Mutations in a helical minibinder against a Bacillales kinase

A methionine on a surface loop, next to a proline, offers a nonpolar patch in an otherwise largely polar site on the target, a kinase from Bacillales, or possibly one domain of it. The binder has 67 residues and lays two helices across this loop and nearby strands. All structures and effects on binding described here come from prediction, not from laboratory measurement.

Target sequence: MNEAKTGYEIGSIVKMDYKTGVYVGEFMEQNGPRAVVKVLAVLKHPDQGDLHHPYDPDVPMFHERRALSYTEKALAPLRDIKLHTGEVPEYKASLERSLQAEIEMLDKLKRWAERGLDQLEGLRREYR

Starting binder: NEGLTPRERHEAELERSRQRALRRAAREASSEADYERRARAVEEVYQKYLPEYIREFDELERLLGLV

The two are predicted to dock like this:
Amino acid sequence: MNEAKTGYEIGSIVKMDYKTGVYVGEFMEQNGPRAVVKVLAVLKHPDQGDLHHPYDPDVPMFHERRALSYTEKALAPLRDIKLHTGEVPEYKASLERSLQAEIEMLDKLKRWAERGLDQLEGLRREYR
Amino acid sequence: NEGLTPRERHEAELERSRQRALRRAAREASSEADYERRARAVEEVYQKYLPEYIREFDELERLLGLV
């Protein structure tokens, strides 16, 4: 039997999942099953494009999605919030690092896909 | 942050995305009718997202006492 999650103390340092991004922030207040978190750092930069159609490059509108700004407040369900252990990274450095990591991950995926397509085009020619 | 609320910044972000999509539709369309079809698809997606943004920020602003 699960116990109801009651939230954290105001001022606690938490990790928040928010619209495919991950942030470190300060727990500000709670209203029922949701809480306000003030952003302090970016751990994962949000995905680009249409979040209703992930990984689909052919959507009519491919959204530019920025990370939440330093000290921006966001509302998230308690289930997307956990205590954060460890240091709180400096915001600017964390933003740059998380953006670079996302770029590198996408570039690697792109190169992998190009090689895969090359091989499949070869196989298509071999398969009558 | 320079006089813009979080709502205003995120709505501007969505509007920039909408405009970028319309420019792409204009570049790729093969005819005026094709452009109109593509633009309607962009508008349909935009109209799904805009109310979601408004609802989320209305709730946040009420909770923080900003309105």

Each design mutates the binder and is compared with the parent sequence, the best one up to that point.

The first design combines E59F and L64F in helix 2, where Glu59 forms a salt bridge with target Arg34 and Leu64 rests on target Lys73. Under these mutations, predicted binding is far worse, and they are dropped. No reliable bound arrangement emerges; the lost charge pair or the added bulk could be responsible.

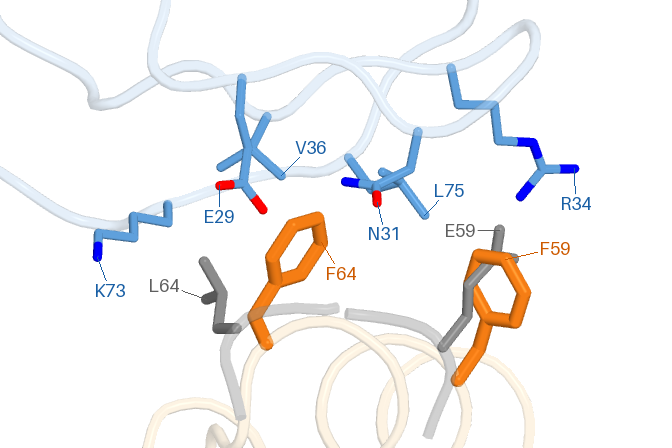
E59F and L64F near target Arg34, Lys73 and Leu75, with old side chains gray, new ones orange and target residues blue. Only one of the repeated predictions is pictured each time, with dashes for its possible hydrogen bonds; the text counts only contacts that most of the models share.

R18K alters a helix 1 arginine that grazes target Met61, and I54R a helix 2 isoleucine with no lasting target contact. Predicted affinity rises, and this becomes the parent sequence. Neither new residue adds a contact, although binder Leu14 and Ser17 now reach target His63, so any benefit is probably indirect.

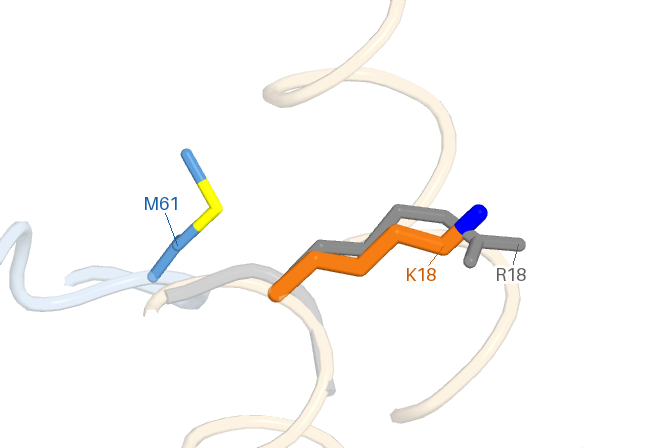
R18K beside target Met61.

A21H enlarges a helix 1 alanine that lies against target Met61. The variant is predicted to bind worse and is discarded. The histidine hydrogen-bonds to the backbone of target Phe62, but binder Ser17 loses its hold on target Met61, His63 and Glu64. The ring may prop the helix away from the loop.

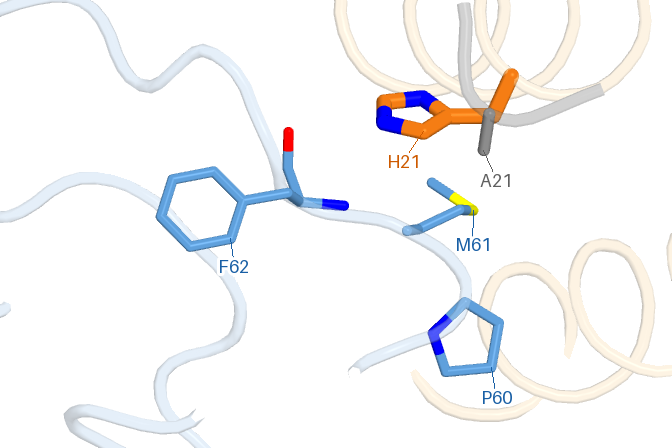
A21H with target Pro60, Met61 and Phe62.

Q19R changes a helix 1 glutamine with no steady partner, and L63I a helix 2 leucine lying on target Asn31 and Leu75. With both, modelled binding is better, and they enter the parent sequence. Ile63 keeps the same partners and Arg19 finds none, so the contacts leave the gain unexplained.

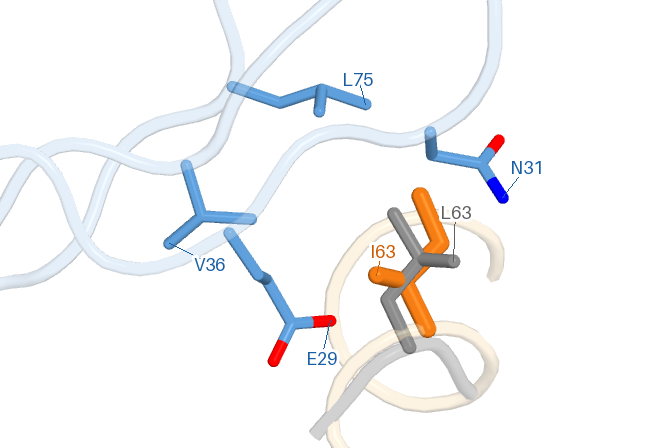
L63I with target Asn31, Val36 and Leu75.

L14Q and R24M affect the margin of helix 1, where Leu14 brushes target Met61 and His63, and Arg24 brushes target Pro57 and Val59. Computed affinity falls sharply, and the parent sequence stays. The complex cannot be modelled with confidence, and such light contacts give no clear cause.

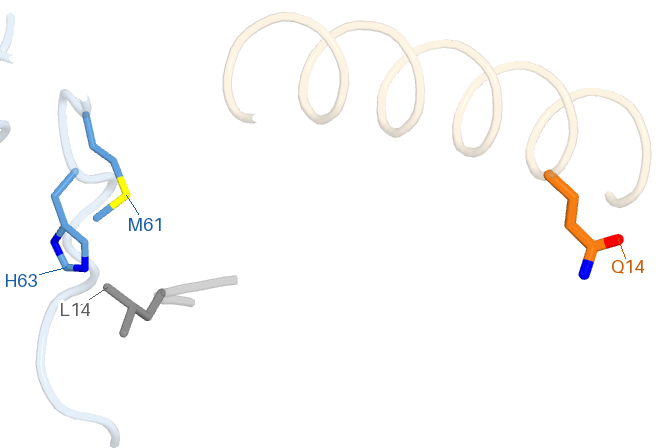
L14Q, laid onto the parent's pose, near target Met61 and His63.

A41V and I63F enlarge two helix 2 residues, Ala41 on target Pro60 and Ile63 on target Asn31 and Leu75. This variant is expected to bind worse and is set aside. Phe63 spreads onto target Glu29, Gln30 and Val36, but binder Val42 leaves Pro60 and binder Leu60 leaves Val36. Extra bulk at either position may unseat the helix.

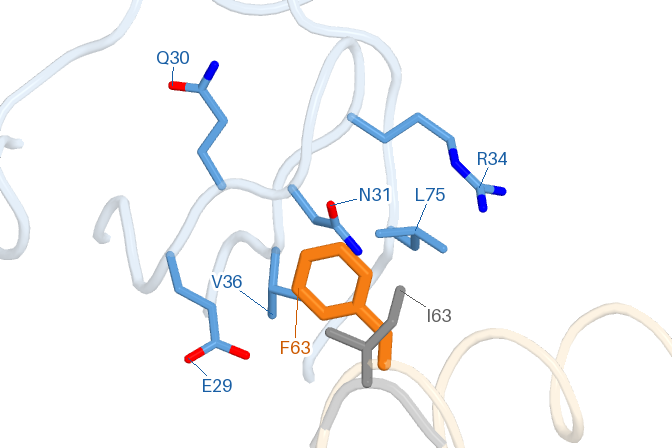
I63F with target Glu29, Gln30, Asn31, Val36 and Leu75.

S17Y is paired with R62T. Ser17 nestles against target Met61 and His63 and hydrogen-bonds to the Glu64 backbone, while Arg62 in helix 2 skims target Asn31. Under this pair, predicted binding is much worse, and neither is kept. Tyr17 retains only His63, and binder Glu13 loses packing on target Glu64 and Arg65, suggesting too little room for the ring.

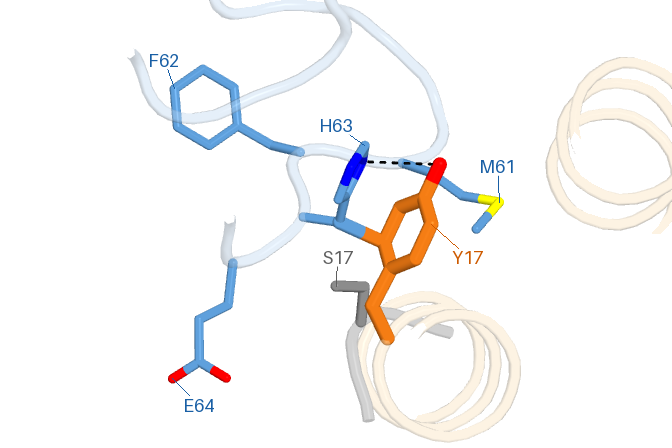
S17Y with target Met61, Phe62, His63 and Glu64.

A21L puts leucine in place of the alanine on target Met61. Predicted affinity drops steeply, so alanine stays. No dependable complex is obtained. Since both polar histidine and nonpolar leucine fare worse here, size is the likely problem.

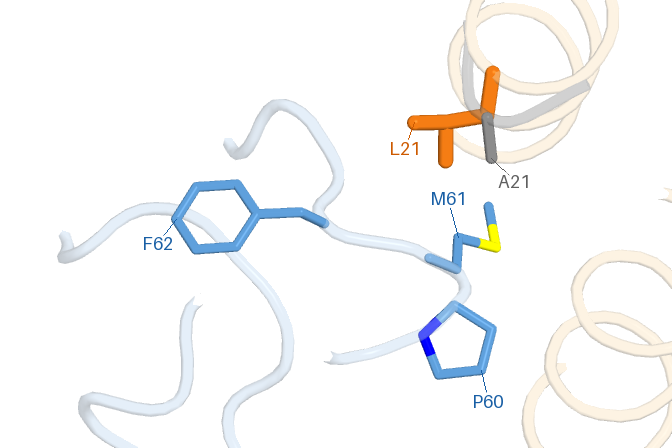
A21L with target Pro60, Met61 and Phe62.

L14V shortens the leucine at the edge of target Met61 and His63, while E56N removes a helix 2 salt bridge to target Lys19. The variant is predicted to bind worse and is not retained. Asn56 hydrogen-bonds to target Tyr18, perhaps a poor trade for the charge pair, though Val14 also loses touch with His63.

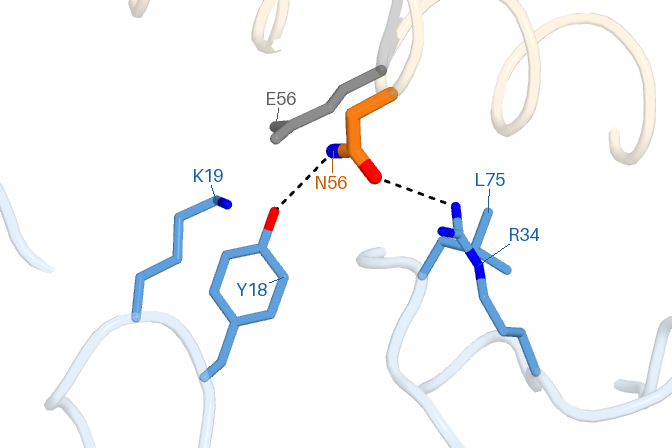
E56N with target Tyr18 and Lys19.

E13H replaces a helix 1 glutamate that lies along target Glu64, Arg65 and Arg66 and hydrogen-bonds to the Arg66 backbone. With histidine, modelled binding is worse, and glutamate remains. His13 forms hydrogen bonds with Glu64 but gives up Arg65 and the Arg66 backbone bond. An acid probably suits these arginines better.

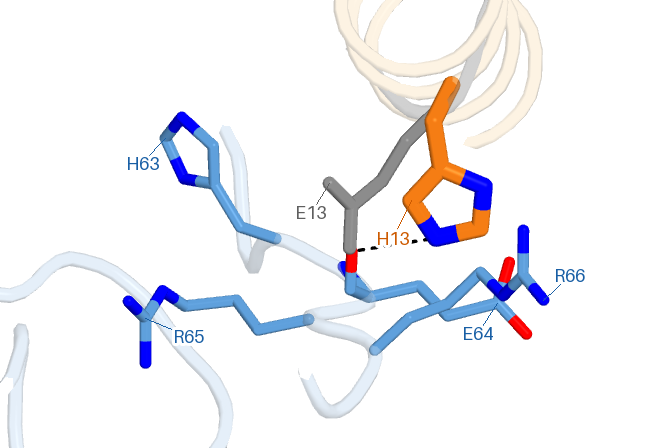
E13H with target Glu64, Arg65 and Arg66.

L14N and L64D make two leucines polar, one grazing target Met61 and His63, the other resting on target Val36 and Lys73. Computed affinity declines, and the parent sequence is unchanged. Asp64 gains a salt bridge to Lys73 but leaves Val36 and sits near the like charge of target Glu29, which may outweigh it. The share due to Asn14 is unknown.

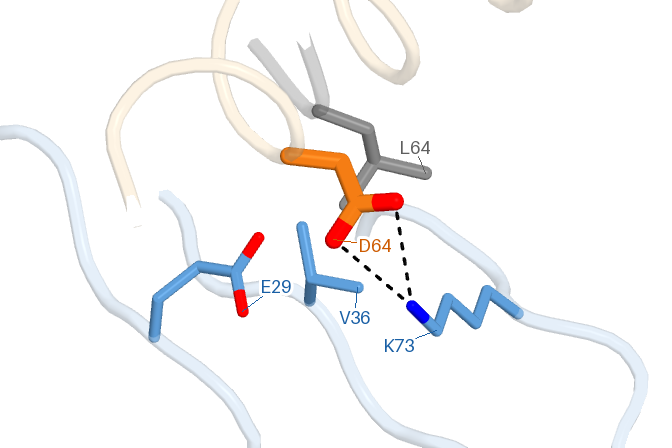
L64D with target Glu29, Val36 and Lys73.

P51R replaces a proline within helix 2 that has no stable target contact. The variant is predicted to bind better and becomes the parent sequence. Arg51 has no steady partner either. Proline lacks the amide hydrogen needed for helical hydrogen bonding, so its removal may steady the helix.

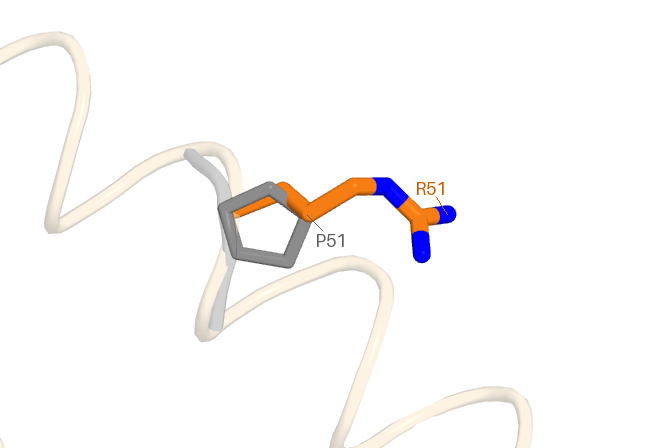
P51R, with no target residue close enough to be drawn.

E13R reverses the charge lying along target Glu64, Arg65 and Arg66, and A21I enlarges the alanine on target Met61. Under these mutations, predicted binding is worse, and both are dropped. Arg13 faces the like charge of Arg66, and binder Arg16 loses its salt bridge to Glu64. Ile21 reaches target His63, but repulsion and crowding could both contribute.

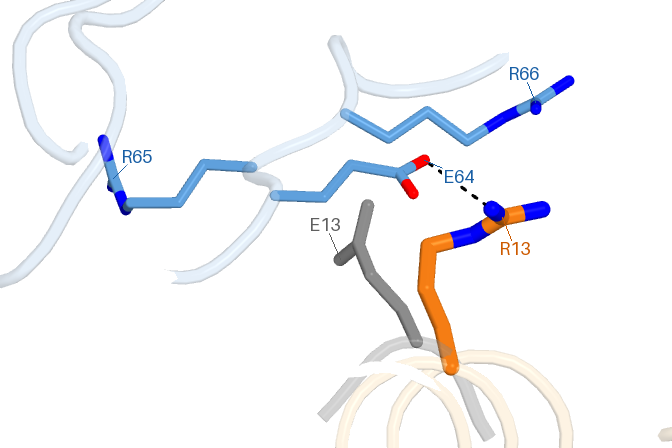
E13R with target Glu64, Arg65 and Arg66.

K48I changes a helix 2 lysine that leans on target His52. Predicted affinity stays about level, and lysine is kept. Ile48 has no steady contact, implying that this packing contributes little.

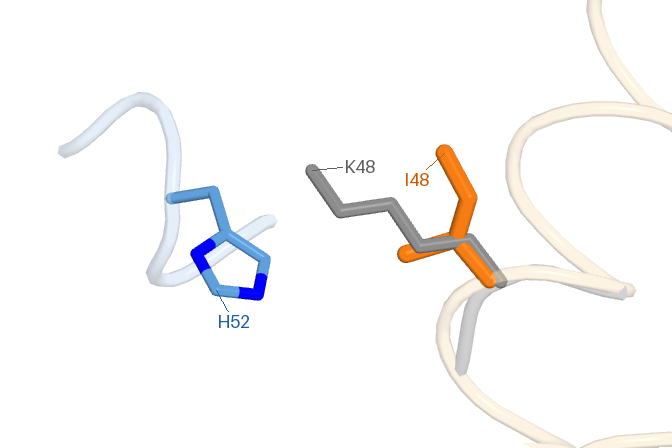
K48I beside target His52.

V42F and Y46L alter helix 2 where Val42 covers target Pro60 and Tyr46 meets target Met61. The variant is expected to bind far worse and is discarded. Phe42 shifts onto Met61, Leu46 hardly reaches it, and binder Ala21 loses it. Together, the changes appear to spoil the fit around the methionine.

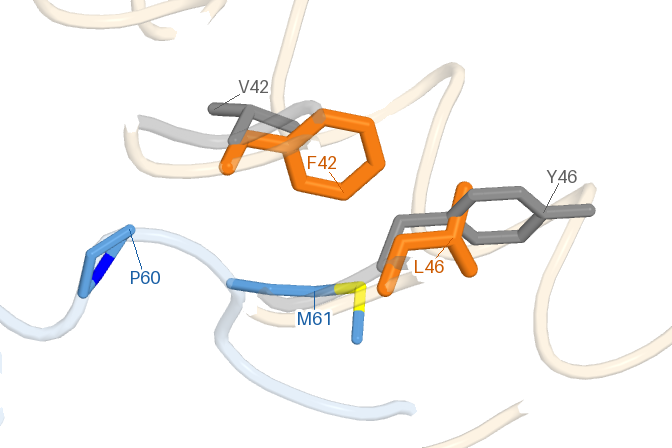
V42F and Y46L with target Pro60 and Met61.

K48Y places a ring where the lysine meets target His52. With tyrosine, modelled binding is essentially unaffected, and the parent sequence stands. Tyr48 preserves the contact, yet fares much like isoleucine, so the position seems tolerant.

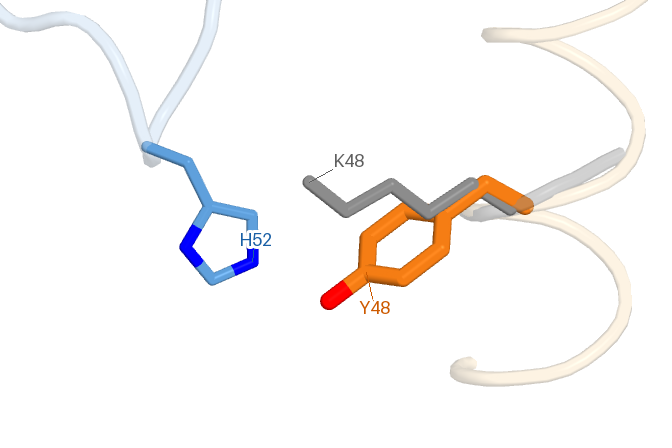
K48Y beside target His52.

S17I removes the serine hydroxyl beside target Met61, His63 and Glu64, and Y46A trims the tyrosine on Met61. Computed affinity decreases, and neither is adopted. Ile17 packs against all three but lacks the hydrogen bond to the Glu64 backbone, while binder Glu13 again loses packing. Ala46 still touches Met61. A poorer fit at position 17 is plausible, but the two effects cannot be separated.

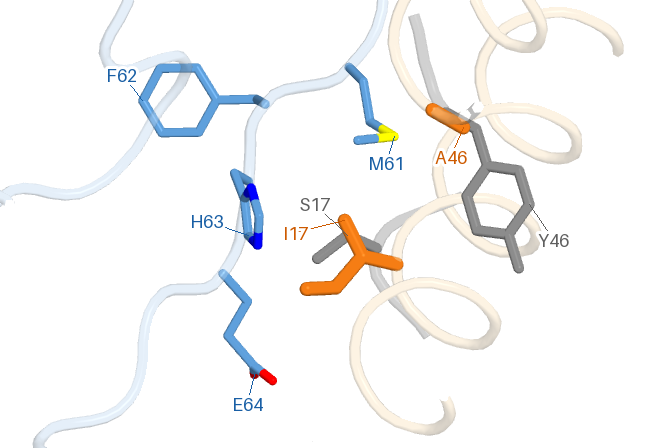
S17I and Y46A with target Met61, Phe62, His63 and Glu64.

The best design carries R18K, Q19R, P51R, I54R and L63I. It is predicted to bind far better than the starting binder, with a confidently modelled interface.

Final binder: NEGLTPRERHEAELERSKRRALRRAAREASSEADYERRARAVEEVYQKYLREYRREFDELERILGLV

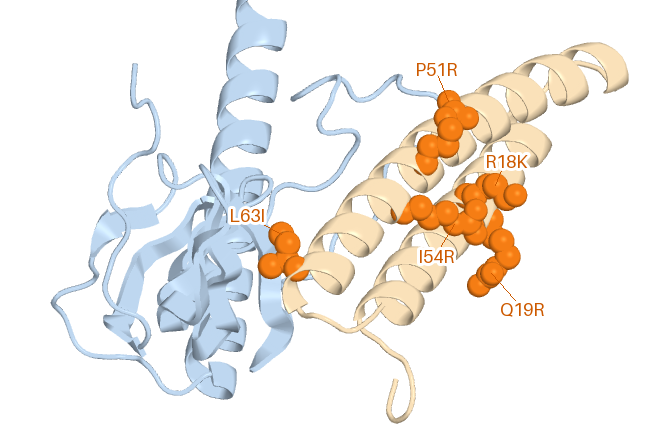
The final complex, with the target pale blue, the binder pale orange and side chains that differ from the start as orange spheres.

The predictions favor a close fit around target Pro60 and Met61, supplied by small Ala21 and Ser17 on helix 1 and by Ala41, Val42, Val45 and Tyr46 on helix 2. Ser17 also bonds to the target backbone, as does the acidic Glu13 beside target Arg65 and Arg66. Binder Tyr49 packs and hydrogen-bonds along target Asp50 to His52, though it is never varied here.

Around this core, the favored design matches charges, with binder Arg9 on target Glu72, Arg16 and Arg20 on Glu64, Glu56 on Lys19, and Glu59 on Arg34. Aliphatic residues at binder positions 60, 63 and 64 cover the target strands near Val36 and Leu75. Position 48 is permissive. The predictions disfavor bulk at 21 and loss of the acid at 13 and, on evidence from paired mutations only, larger residues at 17 and 42, rings at 59, 63 and 64, and an acid at 64. The predicted gains come from designs that preserve the core, make conservative swaps and place arginine away from the interface, including in place of a proline within a helix.